Shaping a minibinder for a Haematobacter heme NO-binding protein

A surface that mixes greasy side chains, charged groups and exposed backbone poses a chemical problem: a binder must cover the nonpolar parts without stranding polar groups away from water. The site on the heme NO-binding protein from Haematobacter was such a surface. All structures and binding outcomes described here were predicted from models, not measured.

Target sequence: MHGLFNRSLQSYLRNTFGRDFWGSLAAEARIDAEGFEPTVVYDDDITCRMLDIAAERLNRRRCDLLEDLGTHIVSGQDGGAFRRLLRFSGVSFLEFLRSVDHLPGWGRLALPELDLPRLEMEELGAGRFRLTCRFRLPGAGHLASGVLRAMADEYGALVLMEEVQDLPHGAERIEIDVPHWSHTPGRHFDLAG

Starting minibinder, 86 residues: NEMIEILKKFLELLEFSVREFEELYEAGDPSLEEDLMIYLIFIDGFSRFIFDNLGELFEEYGDEELIEELKETREKSKEAMKKYFQ

Predicted starting complex, target first:
Amino acid sequence: MHGLFNRSLQSYLRNTFGRDFWGSLAAEARIDAEGFEPTVVYDDDITCRMLDIAAERLNRRRCDLLEDLGTHIVSGQDGGAFRRLLRFSGVSFLEFLRSVDHLPGWGRLALPELDLPRLEMEELGAGRFRLTCRFRLPGAGHLASGVLRAMADEYGALVLMEEVQDLPHGAERIEIDVPHWSHTPGRHFDLAG
Amino acid sequence: NEMIEILKKFLELLEFSVREFEELYEAGDPSLEEDLMIYLIFIDGFSRFIFDNLGELFEEYGDEELIEELKETREKSKEAMKKYFQ
């Protein structure tokens, strides 16, 4: 797993549950409490150990932690670098959703070592979308759900998302509804057309 | 032309990233160090992608204005990286 991801997970755990929680988790996971180098690729076992230990200690599902991590990546960091880079993809939440399946491709151009999920976004009409996520580890759909909720808040948009559905071969799917998409800021000409 | 629009979009994203880095760098706030690092890593990787791989496409499809913007953005990207490592 890329060091930037592991640093985001560390930041989430430390900032949400405290420095003592992180320090003892790092010791149990047999990792350096100082954290991760941002440009290094680490063994996936390190990421899995952090998630498994946190899930057990907090009496939470791993998928719930990943959804909260997705929210933290967007909303929980002081400068909001990931939020602002993601915001670049559209002036409205609907434009953002239409770009989501291209974002991993753009991320890989900048960060070839960053292993990103494959995303397929289907626009079903009337503000309804369907996101399918594929990754080598389970939970990419839950992470994406957290990112999408936080990005909806960033745009000031209402979003309704169904629970992540497990599909065959480890794919994960989210049904998304943007009620009032016809009234999103900057869309007046779309209604007239 | 669809290729020109793609090239413009790539360049706009790089320019945006450099502007965001410069604003946070000038703020000098230690709590923003993680964000500075994220932007710099992105600028380094994305600028290498553009300048090492897309030069011929900019020459083939780009107009004079787009090519000049490419050159300016290249210099700004280099300056941002120098600031961080100094």
């Amino acid at each position: 797993m890329h060091g930037l991801f592991n640093r985001s997970l560390q930041s989430y755990l430390r900032n949400t549950f405290g420095r003592d929680f992180w320090g003892s988790l790092a010791a149990e996971a047999r990792i350096d409490a100082e954290g991760f180098e941002p440009t290094v690729v680490y063994d996936d076992d390190i990421t899995c150990r952090m998630l498994d230990i946190a899930a057990e200690r907090l009496n939470r599902r791993r998928c719930d932690l990943l959804e909260d991590l997705g929210t933290h990546i967007v909303s929980g960091q002081d400068g909001g670098a990931f939020r602002r880079l993601l915001r670049f993809s559209g002036v409205s939440f609907l434009e953002f959703l239409r770009s989501v399946d291209h974002l991993p491709g753009w991320g890989r151009l900048a960060l070839p070592e960053l292993d990103l999920p494959r995303l397929e976004m289907e626009e079903l009409g009337a503000g309804r979308f369907r996101l399918t996520c594929r990754f080598r580890l389970p939970g990419a759909g839950h992470l994406a759900s957290g990112v999408l909720r936080a990005m909806a808040d960033e745009y000031g948009a209402l979003v309704l998302m169904e629970e992540v559905q497990d599909l065959p071969h480890g794919a994960e799917r989210i049904e998304i509804d943007v009620p009032h998409w016809s009234h999103t800021p900057g869309r007046h000409f779309d209604l007239a057309g | 032309n669809e290729m020109i629009e793609i090239l413009k979009k790539f360049l706009e994203l790089l320019e945006f990233s450099v502007r965001e880095f410069e604003e946070l760098y000038e703020a000098g706030d230690p709590s923003l160090e993680e964000d500075l690092m994220i932007y710099l890593i992105f600028i380094d990787g994305f600028s290498r992608f553009i300048f090492d791989n897309l030069g011929e496409l900019f020459e083939e499809y780009g107009d004079e204005e787009l090519i000049e913007e490419l050159k300016e953005t290249r210099e700004k990207s280099k300056e941002a990286m120098k600031k961080y490592f100094q």

The binder's first helix lay against target Arg84, Leu85, Phe88, Trp106 and Leu109. Its second helix shared part of that surface and also reached target Arg7, Ala81 and several loops. Each variant carried one or two swaps made on the template, meaning the best design so far.

The first swap was Tyr39→Lys in the binder's second helix, where tyrosine had rested against target Ala81 and Leu85. Relative to the template, it made the predicted interaction far weaker. The model found no reliable placement for the binder. A flexible, charged chain probably made a poor substitute for a ring covering nonpolar side chains.

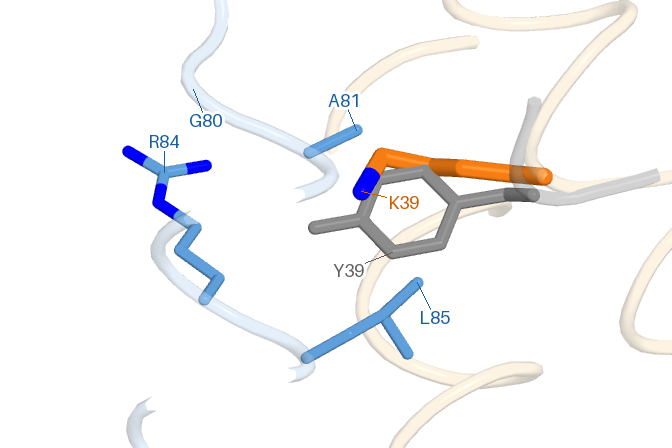
Tyr39→Lys laid onto the template's pose, with the old side chain gray, the new one orange, and target Gly80, Ala81, Arg84 and Leu85 blue. In every panel, a dashed line is a polar contact in that particular model; some don't hold up in repeat predictions, and the text doesn't count them.

Tyr39→Glu put the opposite charge over target Ala81 and Leu85. This variant's computed binding was far weaker than the template's. Glu39 formed a salt bridge with target Arg84, but the binder shifted and its Glu20 lost the bridge to that arginine. With either charge, the likely cost was losing the ring's nonpolar cover.

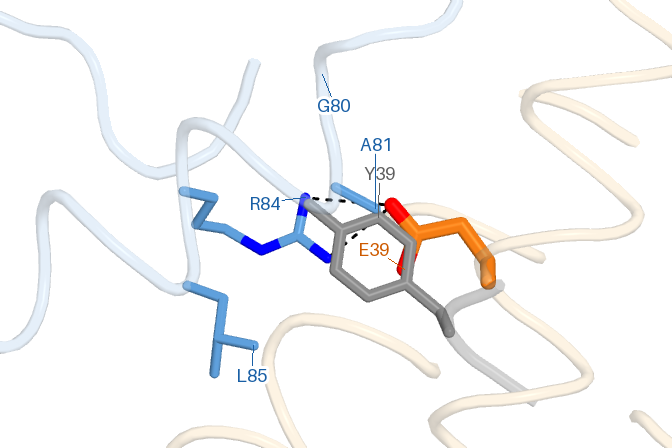
Tyr39→Glu beside target Gly80, Ala81, Arg84 and Leu85.

Glu20→Gln removed the charge from the first-helix residue that had paired with target Arg84. With this swap, modelled binding appeared unaffected, and the template stayed. Gln20 hydrogen-bonded to the same arginine, suggesting that a neutral polar partner was enough here.

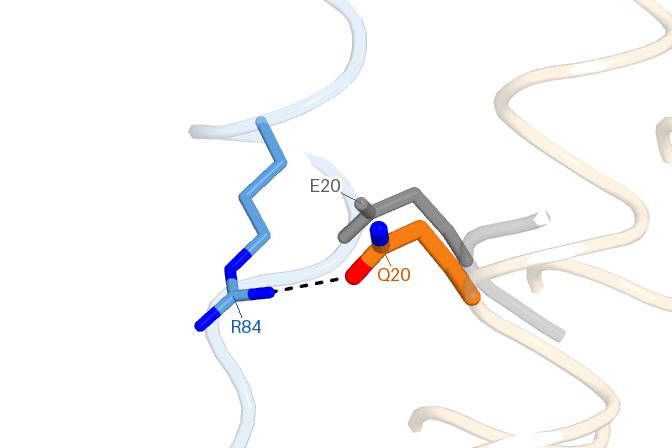
Glu20→Gln beside target Arg84.

Glu34→Asp and Phe46→Ile came together in the second helix. The glutamate had bridged to target Arg7, and the ring had touched target Trp106, Leu109 and Ala110. The pair made the predicted interaction neither stronger nor weaker and was not kept. Asp34 preserved the salt bridge, while Ile46 only grazed target Ala110, so the large ring seemed dispensable in this setting.

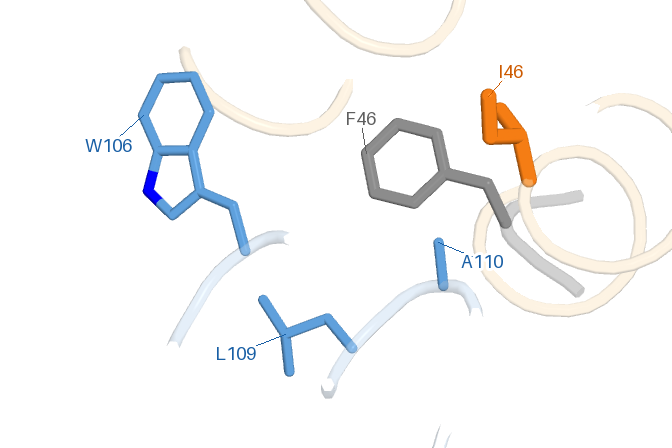
Phe46→Ile near target Trp106, Leu109 and Ala110.

Another variant combined Phe10→Tyr with Asp35→Tyr. Binder Phe10 had leaned on target Trp106 and Leu109, while binder Asp35 had hydrogen-bonded to the backbone of target Gly79, Gly80 and Ala81. Predicted binding was far weaker than the template's, and no trustworthy complex emerged. A bulky ring could hardly reproduce a small carboxylate's grip on backbone, although the new hydroxyl at binder position 10 may also have mattered.

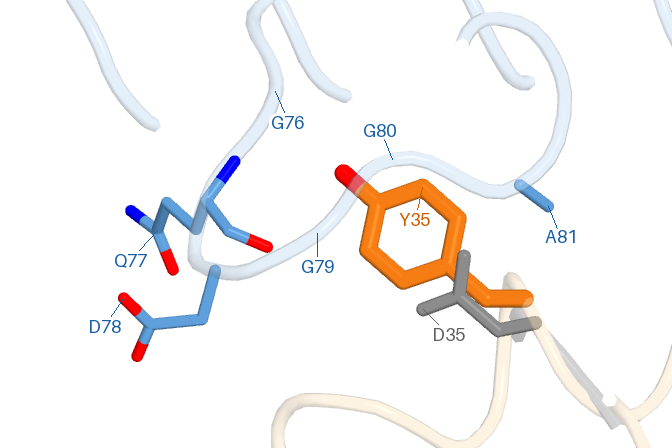
Asp35→Tyr beside the target stretch from Gly76 to Ala81.

Lys9→Arg changed a first-helix residue that had lain against target Phe88 and Trp106. In its presence, computed binding appeared unchanged, so lysine stayed. Arg9 merely brushed those rings and target Ser89, and its broader charged tip apparently offered no advantage.

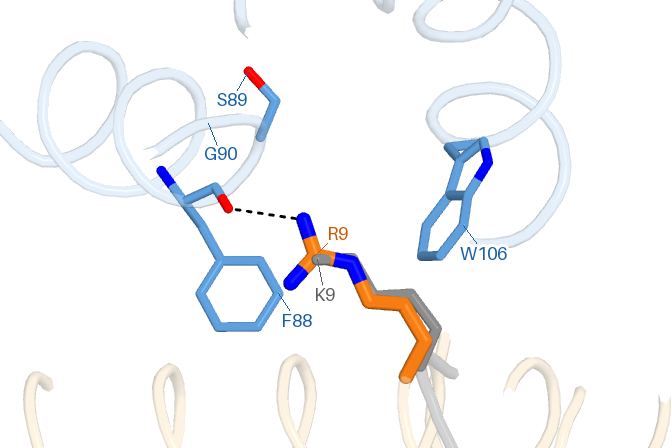
Lys9→Arg near target Phe88, Ser89, Gly90 and Trp106.

Leu13→Glu was paired with Ser31→Thr. The first-helix leucine had nestled against target Phe88 and Trp106, whereas the loop serine had scarcely reached target Asp78. Together the swaps made the predicted interaction far weaker, leaving the binder without a dependable pose. Burying a carboxylate against aromatic rings was the likelier cause, though neither swap was tested alone.

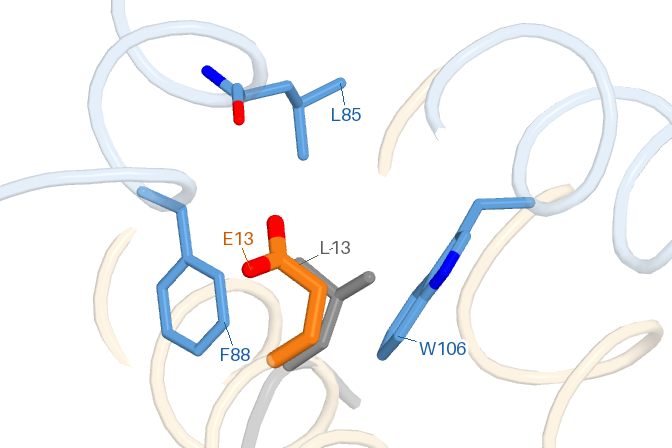
Leu13→Glu laid onto the template's pose, with target Leu85, Phe88 and Trp106.

Met37→Glu replaced a second-helix side chain that had touched target Arg7 and Pro38. This variant's expected binding was on par with the template's, and it was set aside. Glu37 gained a salt bridge to target Arg7, but binder Ile41 lost its packing against target Leu4 and Thr39. The gain and the losses may have cancelled.

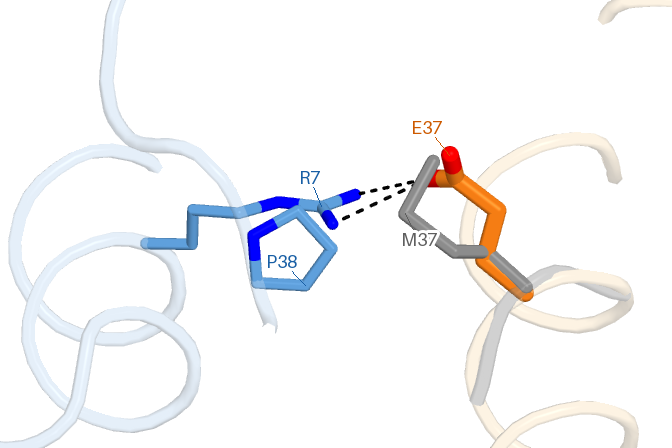
Met37→Glu beside target Arg7 and Pro38.

Phe49→Val shrank a second-helix residue that had rested on target Leu109. With valine there, modelled binding appeared enhanced, and this variant became the template. Val49 still touched that leucine. In the binder's first helix, Ile6 now met target Trp106, Lys9 hydrogen-bonded to the backbone of target Phe88, and Phe10 reached target Ala110. Binder Leu13 and Phe46 drew away from target Trp106, and binder Phe42 from target Ala110. The smaller side chain plausibly let the helices settle into a better overall fit.

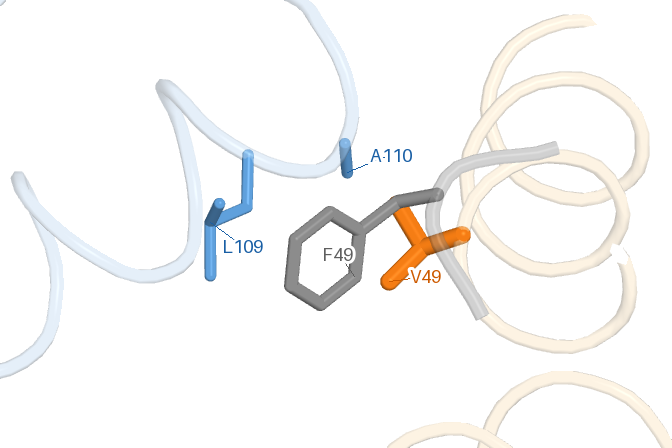
Phe49→Val beside target Leu109 and Ala110.

On the Val49 template, Ser17→Phe enlarged a first-helix residue that had only skimmed target Leu85. The swap made the predicted interaction weaker. Phe17 did pack against that leucine, but binder Phe16 lost its hold there, and the newly acquired contacts of binder Lys9 and Phe10 disappeared. The ring seemed to win its place at its neighbours' expense.

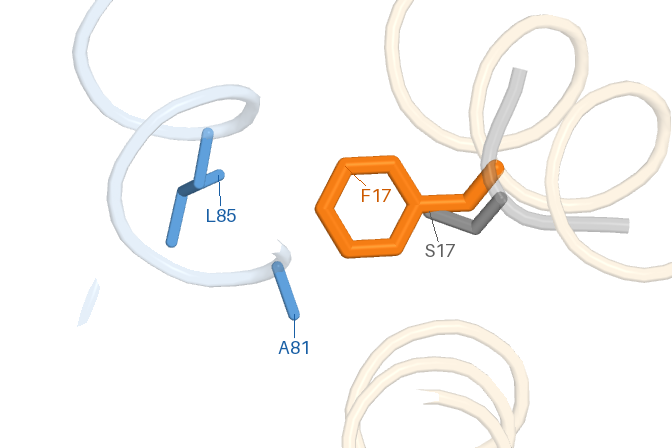
Ser17→Phe near target Ala81 and Leu85.

Tyr39→Arg and Phe42→Asn replaced two second-helix rings, the first covering target Ala81 and Leu85, the second target Phe82, Leu85 and Leu111. Computed binding was far weaker than the template's, and the binder could not be placed with confidence. This fitted the earlier charged swaps at position 39 and suggested a need for nonpolar cover, but left the share of Asn42 unknown.

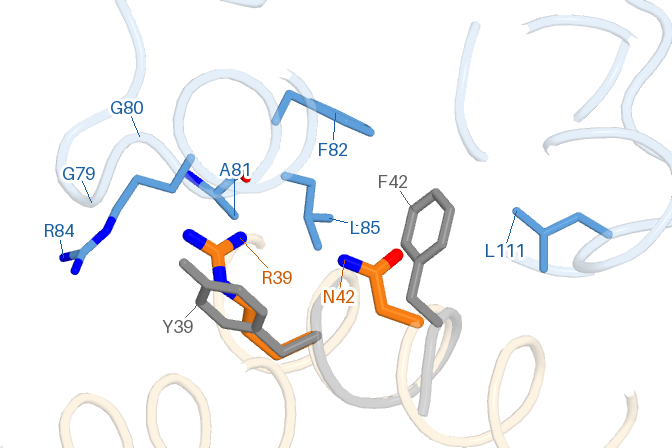
Tyr39→Arg and Phe42→Asn laid onto the template's pose, with target Ala81, Phe82, Arg84, Leu85 and Leu111.

Leu32→Phe came with Phe42→His. The loop leucine had touched target Asp78, and the phenylalanine had sat among target Phe82, Leu85 and Leu111. With both swaps, predicted binding appeared diminished. Phe32 reached target Asp78 and Gly79, but His42 kept only target Leu85, and several first-helix contacts slipped. The smaller, more polar histidine may have filled its hydrophobic niche poorly, though the loop swap could have contributed.

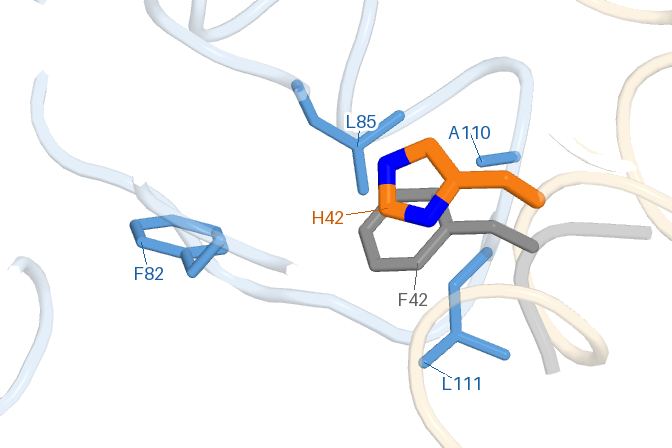
Phe42→His among target Phe82, Leu85, Ala110 and Leu111.

Ile6→Val trimmed a first-helix residue that had lain against target Trp106 and Leu109. It left the predicted interaction about as strong as before, and isoleucine stayed. Val6 made only glancing contact with both, and binder Arg48 lost its hydrogen bond to the backbone of target Leu109. Those contacts apparently counted for little.

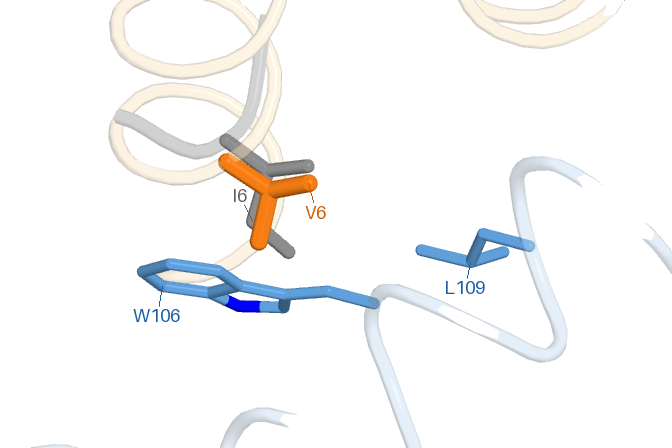
Ile6→Val near target Trp106 and Leu109.

Ser17→Gly was combined with Met37→Glu. The serine had grazed target Leu85, and in this template the methionine had touched target Leu4, Arg7 and Pro38. Modelled binding was weaker than the template's. Glu37 again bridged to target Arg7, Gly17 made no lasting contact, and binder Ile6, Lys9 and Phe10 each lost some grip. Glycine may have loosened the first helix, since Met37→Glu alone had been neutral, albeit on the earlier template.

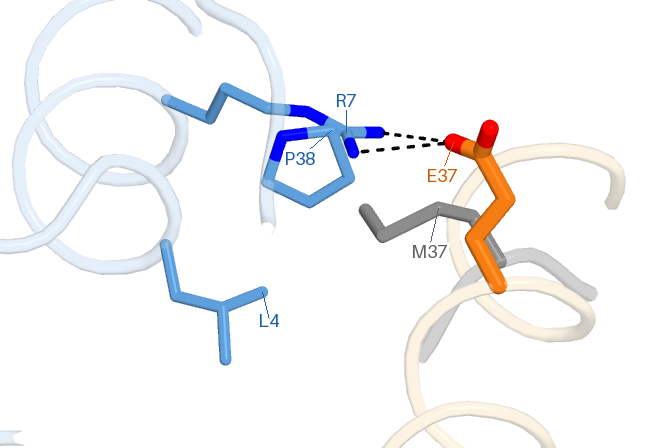
Met37→Glu beside target Leu4, Arg7 and Pro38.

Phe10→Leu and Arg48→Val altered both contacting helices. The ring had touched target Trp106, Leu109 and Ala110, while the arginine had hydrogen-bonded to the backbone of the latter two and leaned on target Pro112. In their presence, computed binding appeared unaffected, and the template was retained. Leu10 kept only target Trp106, and Val48 made no consistent contact. The contacts did not explain why these losses cost so little.

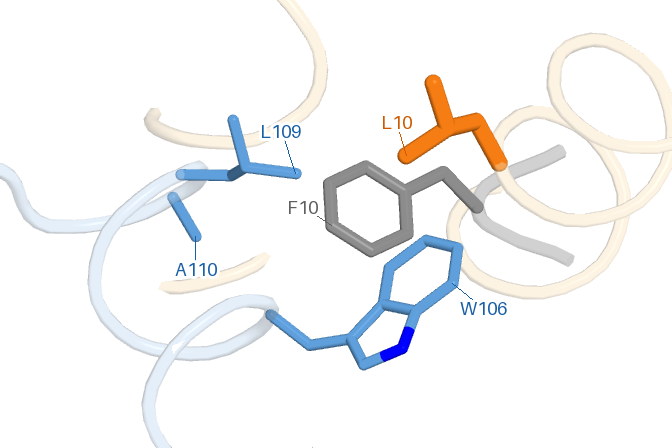
Phe10→Leu near target Trp106, Leu109 and Ala110.

Lys9→Met and Glu20→Gln removed two first-helix charges. The lysine had touched target Trp106 and hydrogen-bonded to the backbone of target Phe88, and the glutamate had bridged to target Arg84. The pair made the predicted interaction stronger, and both swaps joined Val49 in the template. Met9 lay against target Trp106, Gln20 hydrogen-bonded to target Arg84, and Phe85 in the binder's third helix reached target Thr39. Binder Phe16 and Met37 let go of target Leu85 and Leu4, respectively. Methionine plausibly suited the aromatic surface better than lysine or arginine, and Gln20 alone had earlier been neutral, but Met9 was never tested separately.

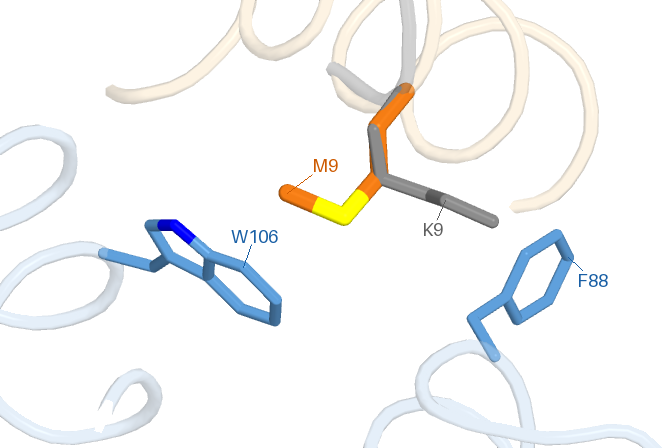
Lys9→Met beside target Phe88 and Trp106.

Asp35→Glu lengthened the second-helix residue that had hydrogen-bonded to the backbone of target Gly79 and Gly80. This variant's predicted binding was weaker than the new template's. Glu35 bonded instead to the backbone of target Ala81 and formed a salt bridge with target Arg84, which lost its hydrogen bond to binder Gln20. The extra carbon probably carried the carboxylate past its best position on the loop.

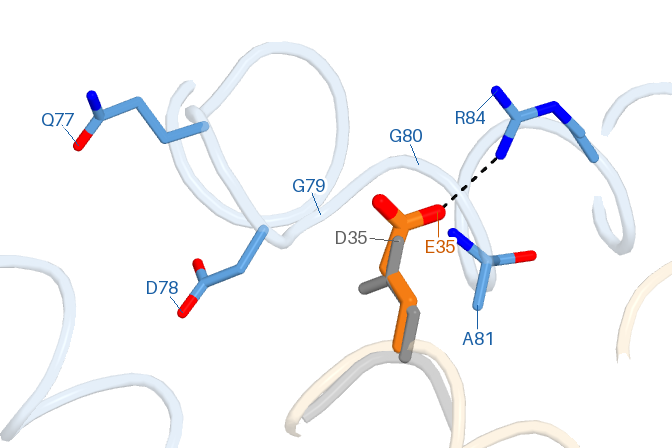
Asp35→Glu beside target Gln77 through Ala81 and Arg84.

The best design overall carried Phe49→Val, Lys9→Met and Glu20→Gln. It was predicted to bind far better than the starting design, with a confidently modelled interface.

Final sequence: NEMIEILKMFLELLEFSVRQFEELYEAGDPSLEEDLMIYLIFIDGFSRVIFDNLGELFEEYGDEELIEELKETREKSKEAMKKYFQ

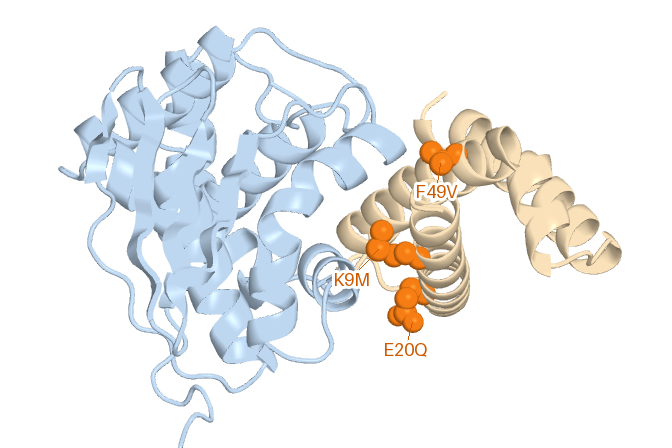
The final complex, with the target pale blue, the binder pale orange, and the changed side chains Met9, Gln20 and Val49 as orange spheres.

The predictions favored a nonpolar centre, with binder Tyr39 and Phe42 covering target Ala81, Phe82, Leu85 and Leu111, and binder Leu13 against target Phe88. The evidence was clearest for Tyr39, because the other two changed only in pairs. Binder Phe16, Ile38 and Ile41 extended this packing but were never varied. Beside it, the models preferred a short aspartate at binder position 35 to hold the backbone of the target's glycine loop.

Around that centre, the predictions favored a compact hydrophobic residue at binder position 49, and methionine at 9 together with glutamine at 20. They disfavored charge at position 39 and probably at 13, longer side chains at 35, bulk and possibly glycine at 17, and probably polar residues at 42. New salt bridges to target Arg7 or Arg84 brought no predicted gain, and each came with the loss of existing contacts.